Substitutions in a minibinder against a YqgF/RNase H-like domain

The target is a YqgF/RNase H-like domain-containing protein from Actinomycetota, or possibly one domain of it.

Target sequence: MNILSIDYGERYLGLAVYVTKSNTKFALKIVDTKKSDLIEVLKNVVSEYSISKVAIGYPIGLNNNPTRMSGLTDEFIKNILLNKLDIDVIKVDERMTSSVVTKSNKERIDDISALEILETYLSNV

Starting minibinder sequence: DLFEKFKKIFDKQKKVEEEVYSKYPTLDKYLDVRYLFHYLLFQYEKNDGDLDLDDDEIFEDILERFLRIQGITDKKDIEFFREVLKRLREAR

The two are predicted to dock like this:
């Protein structure tokens, strides 16, 4: 039973994986949805890594208010993860994750963010 | 035993990266050798330690699957990861 963690965004998704048998976690890739078919990428990852559950970062705004990204994440969960992939999904509150912000902004870190989401999920089990 | 060999190779990741990057100094940082190392560890565990990279068919299959998962289609990037995998095979 392996877990895929997702840092969801409208264009870029960060992916990380937990392999239960070896108790290892690692950043997997960053998906640019303008360059790749997101559904095909996710199906390949699920199949290749034998993924049984998705832990997805869930953004909550200031004062616990839902954000626009909260709604988009919910739509992604419903329409893609549940309907197209038929896979169990757990929301992970992104306010509980550690984050690293680079001053240069030259480098995307969505896969590292997905790894932080995964670490948050694993610490609660 | 083979599991310990992969752990040693993983610990040497920085040295392998430095050797390959000196040959390909213009590659972007997002080409991360650790993605390949993690994939190899996964394949090693999935196959119960029976991953023979000296077999050219297995070598090319592993490389092809990794490239597909990563969405890597650029020729220079493909050759970068092929070189890394070759060096891992020859490490000893």
């Amino acid at each position: 039973m392996n877990i895929l963690s997702i840092d969801y965004g409208e264009r870029y998704l960060g992916l990380a994986v937990y392999v239960t048998k070896s108790n290892t976690k690692f950043a997997l890739k960053i998906v640019d949805t303008k360059k790749s078919d997101l559904i095909e990428v996710l199906k390949n990852v699920v199949s290749e890594y034998s993924i049984s559950k998705v832990a997805i970062g869930y953004p909550i705004g200031l004062n616990n208010n839902p954000t626009r990204m909260s709604g988009l994440t919910d739509e992604f969960i419903k329409n893609i993860l549940l309907n197209k992939l038929d896979i169990d999904v757990i929301k992970v509150d992104e306010r509980m994750t550690s984050s690293v912000v680079t001053k240069s902004n030259k480098e995307r870190i969505d896969d590292i963010s997905a790894l932080e989401i995964l670490e948050t999920y694993l610490s609660n089990v | 035993d083979l599991f310990e060999k992969f752990k040693k190779i993983f610990d040497k990741q920085k040295k392998v990266e430095e050797e390959v990057y000196s040959k390909y100094p213009t590659l972007d940082k997002y080409l991360d050798v650790r993605y390949l190392f993690h994939y190899l560890l996964f394949q090693y565990e999935k196959n119960d330690g029976d991953l023979d990279l000296d077999d050219d068919e297995i070598f090319e299959d592993i490389l092809e699957r990794f490239l597909r998962i990563q969405g890597i289609t650029d020729k220079k990037d493909i050759e970068f990861f092929r070189e890394v995998l070759k060096r891992l095979r020859e490490a000893r």

Every structure and binding outcome described here is predicted by computation rather than measured.

1. The first design gives the binder methionine in place of both Tyr39 and Phe42, and arginine in place of Gln70. Computed binding goes down relative to the parent, the best design so far, which remains the starting sequence. In the parent, both rings lie on helix 2 against target Glu48 and Tyr49, while Gln70 on helix 3 hydrogen-bonds to target Leu28 and Lys29. The variant cannot be placed reliably; flexible methionines may replace the rings poorly, but no single substitution can be blamed.

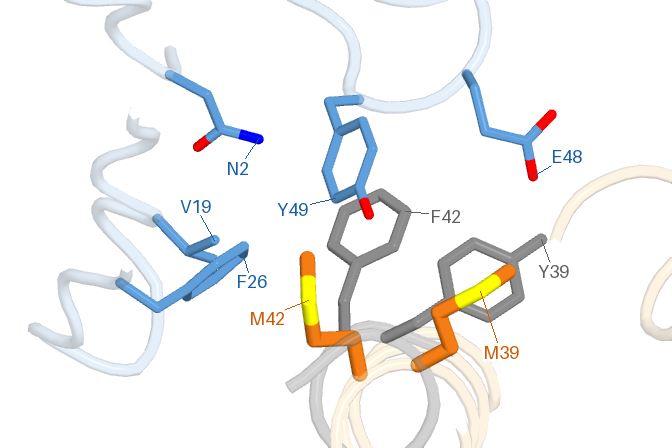
Methionine in place of Tyr39 and Phe42, overlaid on the parent's pose, with old side chains gray, new ones orange and target residues, including Val19, Glu48 and Tyr49, blue. In every panel, a dashed line is a polar contact in that particular model; a bond that most other predictions lack is treated as absent in the text.

2. With leucine in place of Glu45 and arginine in place of Lys46, computed binding is essentially unchanged. On helix 2, Leu45 rests against target Ser22 as the glutamate does, and Arg46 turns a glancing contact with target Glu48 into a salt bridge. That carboxylate already has several binder partners, so another may add little. The parent is kept.

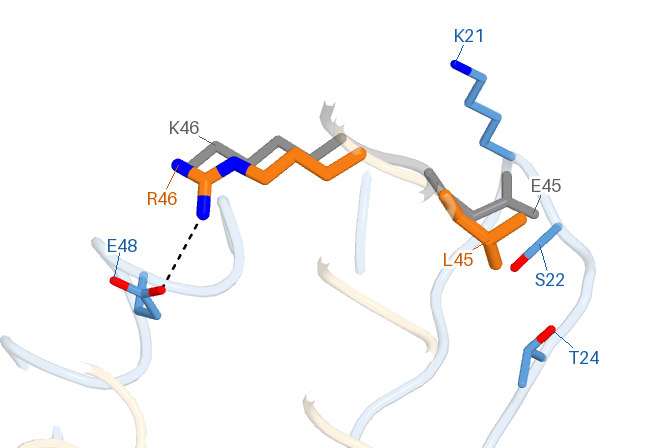
Leucine in place of Glu45 and arginine in place of Lys46, with target Ser22 and Glu48.

3. This design has glutamine in place of Phe3, isoleucine in place of Glu45 and valine in place of Ile69. Computed binding goes up sharply, making it the new parent. Whereas Glu45 meets only target Ser22, Ile45 also reaches target Val19, Lys21 and Phe26, and its backbone hydrogen-bonds to Lys21. Binder Leu41 gains contact with Phe26 too. Val69 stays against target Glu48 but gives up contacts with target Asn44 and Lys29, and neither residue at position 3 holds a lasting contact. Broader hydrophobic packing around Ile45 is a plausible cause, although it is not isolated.

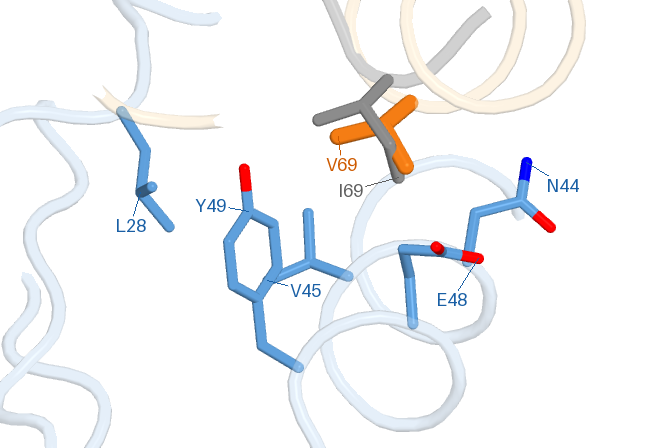
Valine in place of Ile69, with target Asn44, Glu48 and Tyr49.

4. Arginine in place of Tyr35, phenylalanine in place of Tyr39 and alanine in place of Val69 send computed binding far down, and the parent stays. Its Tyr35, on helix 2, lies along the target strand from Ala27 to Lys29 and hydrogen-bonds to target Asp111. No dependable complex emerges, but the substitutions remove that ring, the Tyr39 hydroxyl that can bond to target Glu48, and some bulk at position 69.

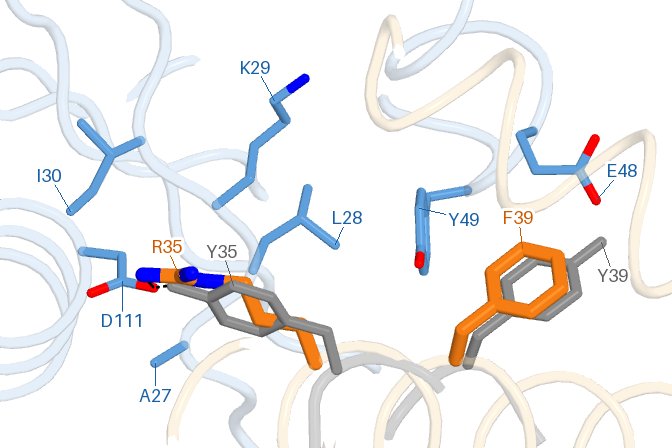
Arginine in place of Tyr35 and phenylalanine in place of Tyr39, with target Leu28, Glu48 and Asp111.

5. Next come serine in place of Phe6, glutamine in place of Tyr35 and isoleucine in place of His38. Computed binding goes down steeply, so none is kept. In the parent, Phe6 only grazes target Thr24, whereas His38 rests on target Phe26 and hydrogen-bonds to the target's Ala27 backbone. Replacing both His38 and Tyr35 may loosen the hold on this strand, though the variant's placement is too uncertain to tell.

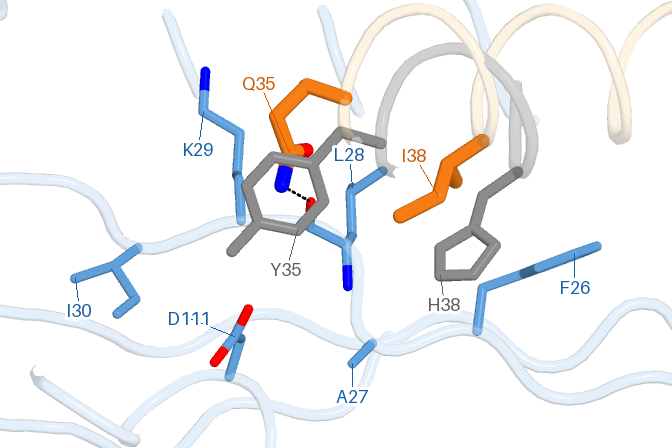
Glutamine in place of Tyr35 and isoleucine in place of His38, with target Phe26 to Ile30 and Asp111.

6. When the binder carries arginine in place of Tyr35 and phenylalanine in place of Arg65, computed binding goes down greatly, and the parent stands. Phenylalanine cannot reproduce the salt bridge from Arg65, on helix 3, to target Glu48. Arg35 could in principle pair with target Asp111, but there is no trustworthy arrangement in which to check, and either substitution could account for the loss.

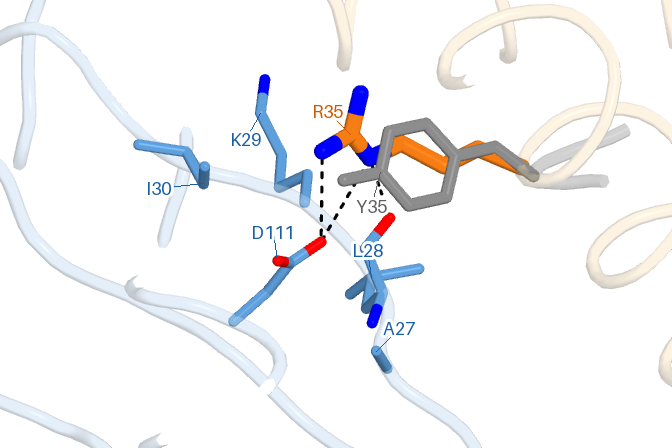
Arginine in place of Tyr35, with target Ala27 to Ile30 and Asp111.

7. Leucine in place of Phe6, arginine in place of Leu31 and asparagine in place of His38 are combined. Computed binding goes up, and all three are carried forward. Leu31, on helix 2, has no stable partner, whereas Arg31 hydrogen-bonds to the backbone of target Arg108 in a loop. Asn38 preserves the histidine's contacts with target Phe26 and Ala27, and Leu6 merely brushes target Ser22. The added loop contact may explain the gain.

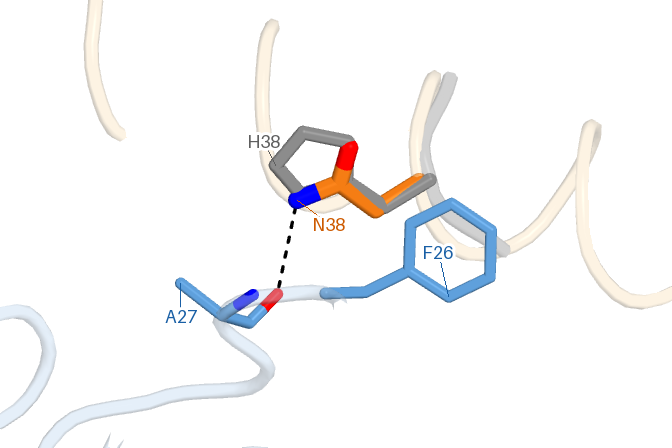
Asparagine in place of His38, with target Phe26 and Ala27.

8. With glutamate in place of Arg31, threonine in place of Ile45 and valine in place of Gln70, computed binding goes down sharply. Glu31 loses the bond to target Arg108 and brings a negative charge near target Glu107. The smaller, more polar Thr45 keeps target Lys21 and Ser22 but loses Val19 and Phe26. Val70 retains the backbone bond to target Lys29 but lacks the amide to bond with target Leu28. Each change could contribute, and the parent is retained.

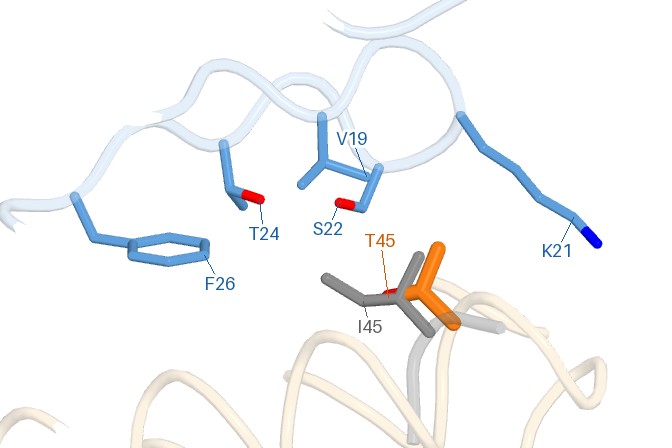
Threonine in place of Ile45, with target Val19, Lys21, Ser22 and Phe26.

9. This design puts tyrosine in place of Leu2, lysine in place of Arg31 and arginine in place of Tyr39. Computed binding goes far down, and the design, whose position on the target is unresolved, is dropped. Leu2 is marginal to the parent's interface, so the likelier costs are Arg31's loop bond and Tyr39's fit against target Glu48 and Tyr49. Offering Glu48 another positive charge does not rescue this combination.

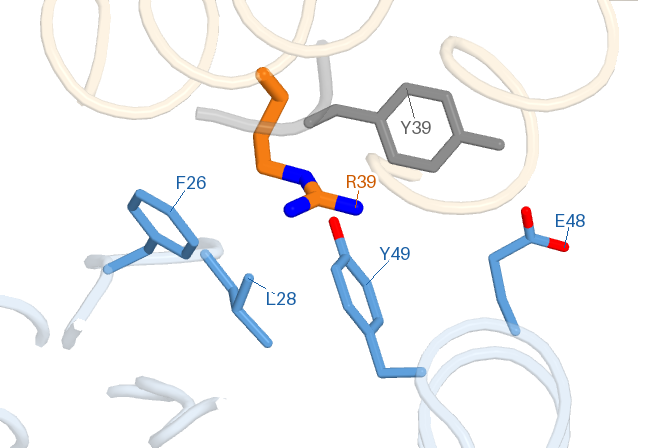
Arginine in place of Tyr39, overlaid on the parent's pose, with target Glu48 and Tyr49.

10. With isoleucine in place of Phe37 and histidine in place of Tyr39, computed binding goes up, and this design becomes the parent. His39 still lies against target Glu48 but hydrogen-bonds to target Tyr49 instead. Elsewhere, binder Gln3 gains a bond to the target's Ser22 backbone, and binder Arg68 settles against target Asn44. A smaller polar ring may fit better here. Position 37 makes no persistent target contact before or after, though an indirect effect remains possible.

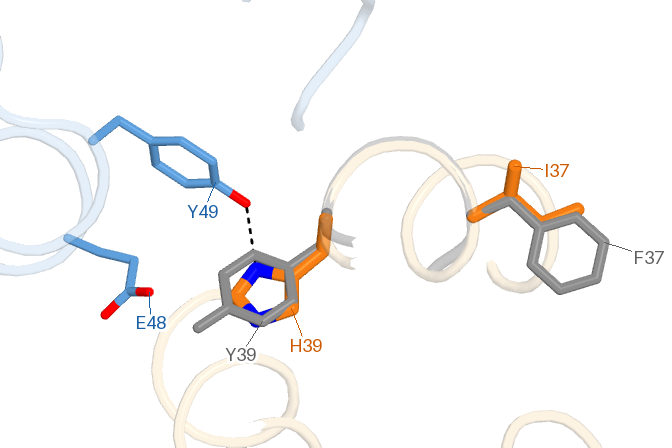
Histidine in place of Tyr39 and isoleucine in place of Phe37, with target Glu48 and Tyr49.

11. Valine in place of Leu6, phenylalanine in place of Tyr35 and methionine in place of Arg65 take computed binding down steeply, so the parent stays. Phe35 and Met65 preserve packing but lose, respectively, the hydrogen bond to target Asp111 and the salt bridge to target Glu48. Val6 remains peripheral. Contacts also shift elsewhere: binder Leu2 gains target Ser22, for instance, while Ile45 loses target Val19. The result suggests that packing alone cannot replace one or both polar interactions.

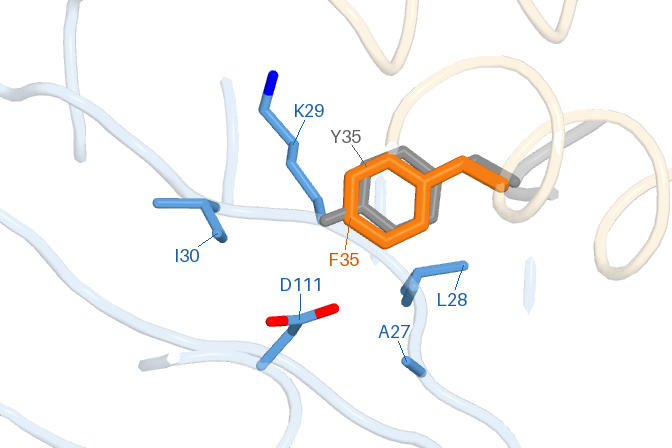
Phenylalanine in place of Tyr35, with target Ala27 to Ile30 and Asp111.

12. Here phenylalanine in place of Tyr35 accompanies isoleucine in place of Phe42 and histidine in place of Val69. Computed binding goes down greatly, and the design is set aside without a credible complex. Beyond removing the Tyr35 hydroxyl, it takes away the ring that covers target Val19 and Tyr49. Histidine may also crowd the spot where Val69 meets target Glu48 and Tyr49.

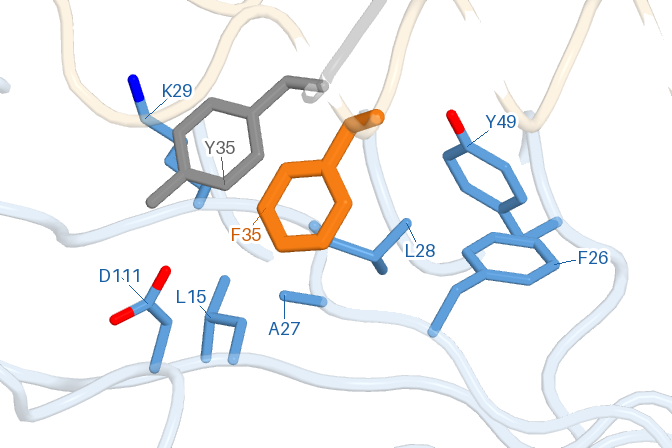
Phenylalanine in place of Tyr35, overlaid on the parent's pose, with target Phe26 to Lys29 and Asp111.

13. Given glutamate in place of Arg31, asparagine in place of His39 and valine in place of Ile45, computed binding goes far down. The parent is kept; its Arg31 touches target Ile30 as well as bonding to the loop. The variant's contacts cannot be read reliably, but repulsion from target Glu107 may recur, and the smaller residues at 39 and 45 may fall short of target Tyr49 and Val19.

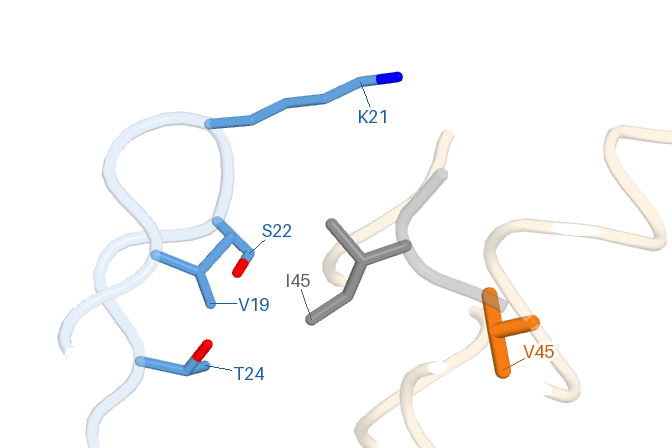
Valine in place of Ile45, overlaid on the parent's pose, with target Val19, Lys21 and Ser22.

14. The next design carries isoleucine in place of Leu27, phenylalanine in place of His39 and proline in place of Ile45. Computed binding goes down sharply, with no well-defined complex, and the parent stands. Phenylalanine cannot supply His39's hydrogen bond to target Tyr49, and proline may distort helix 2 where its backbone bonds to target Lys21. Leu27's contact with target Glu107 could also suffer.

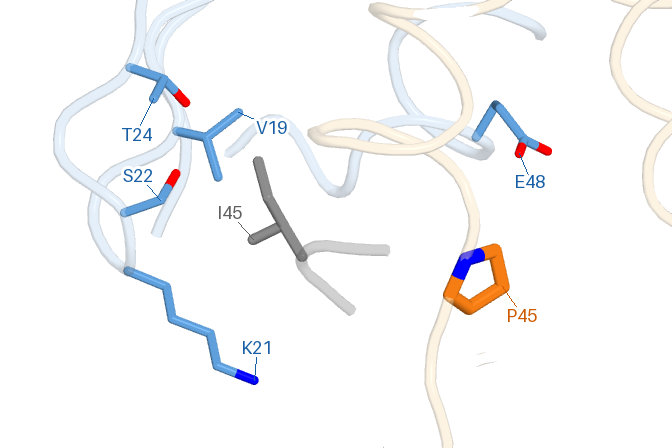
Proline in place of Ile45, overlaid on the parent's pose, with target Val19, Lys21 and Ser22.

15. Valine in place of both Phe42 and Ile45, with serine in place of Gln70, sends computed binding far down, leaving the parent unchanged. All three side chains shrink, which may uncover target Val19 and put the target's Leu28 backbone out of reach. This is inferred from the parent, since the variant's docking is uncertain.

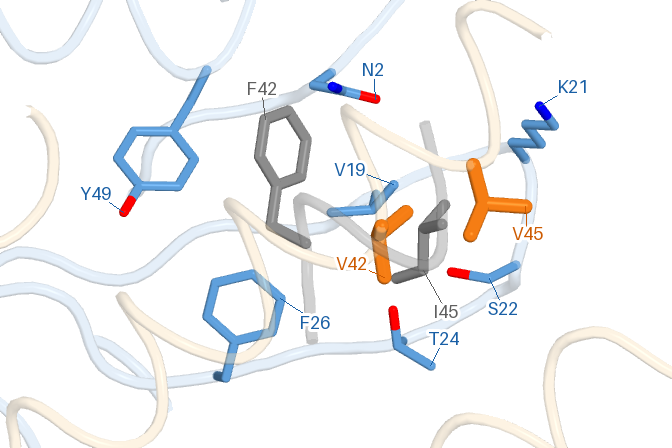
Valine in place of Phe42 and Ile45, overlaid on the parent's pose, with target Val19, Lys21 and Tyr49.

16. With proline in place of Arg31, tyrosine in place of Gln43 and lysine in place of Arg68, computed binding goes down, and the parent is retained. Tyr43 keeps the hydrogen bond to target Glu48 and adds packing. However, Pro31 loses target Ile30 and Arg108, Lys68 only skims target Asn44, and binder Leu27 parts from target Glu107. These losses appear to outweigh the added packing.

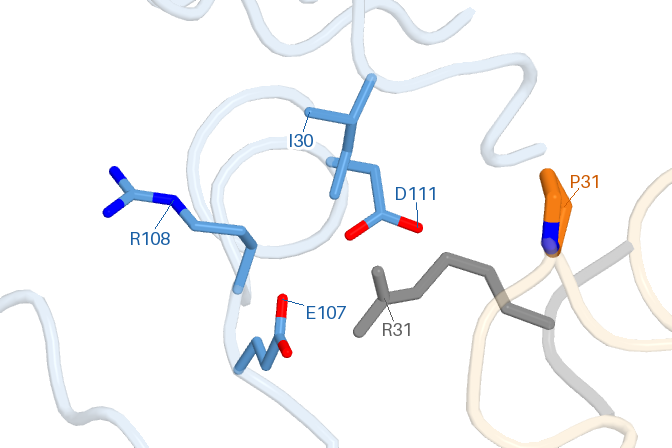
Proline in place of Arg31, with target Ile30, Glu107 and Arg108.

The best design overall is design 10, which accumulates the substitutions of designs 3, 7 and 10. Its computed binding is far above that of the start, and its interface is predicted with confidence.

Final sequence: DLQEKLKKIFDKQKKVEEEVYSKYPTLDKYRDVRYLINHLLFQYIKNDGDLDLDDDEIFEDILERFLRVQGITDKKDIEFFREVLKRLREAR

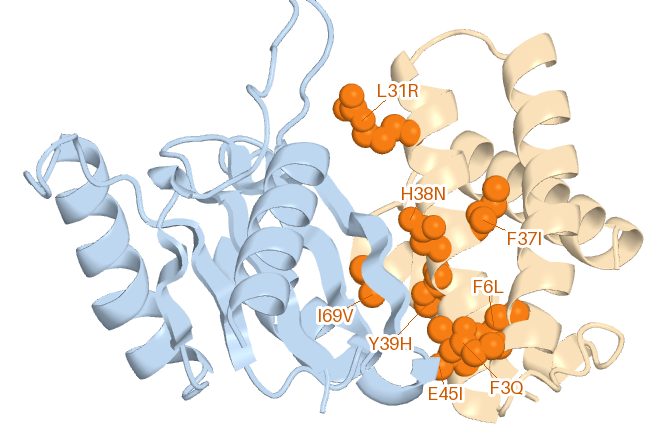
The final complex, with the target pale blue, the binder pale orange and side chains that differ from the start as orange spheres.

The predictions favor a binder that holds the target strand from Phe26 to Lys29 through both packing and hydrogen bonds. Binder Tyr35 supplies a ring for the strand and a hydroxyl for target Asp111, while the amides of Asn38 and Gln70 suit the strand's backbone. Around target Val19, the preference is for substantial hydrophobic side chains, binder Phe42 and Ile45. Target Glu48 and Tyr49 are served by a hydrogen-bonding ring at binder position 39, a hydrogen-bond donor at 43, valine at 69 and positively charged Arg65. Binder Arg31 extends the interface to the target loop at Arg108.

The predictions disfavor replacing Tyr35 or Gln70, neutralizing Arg65, removing the ring at 39 or 42, shrinking Ile45, putting an acid near target Glu107, and introducing proline at 31 or 45. Because every design changes several residues together, these preferences are inferred from combinations.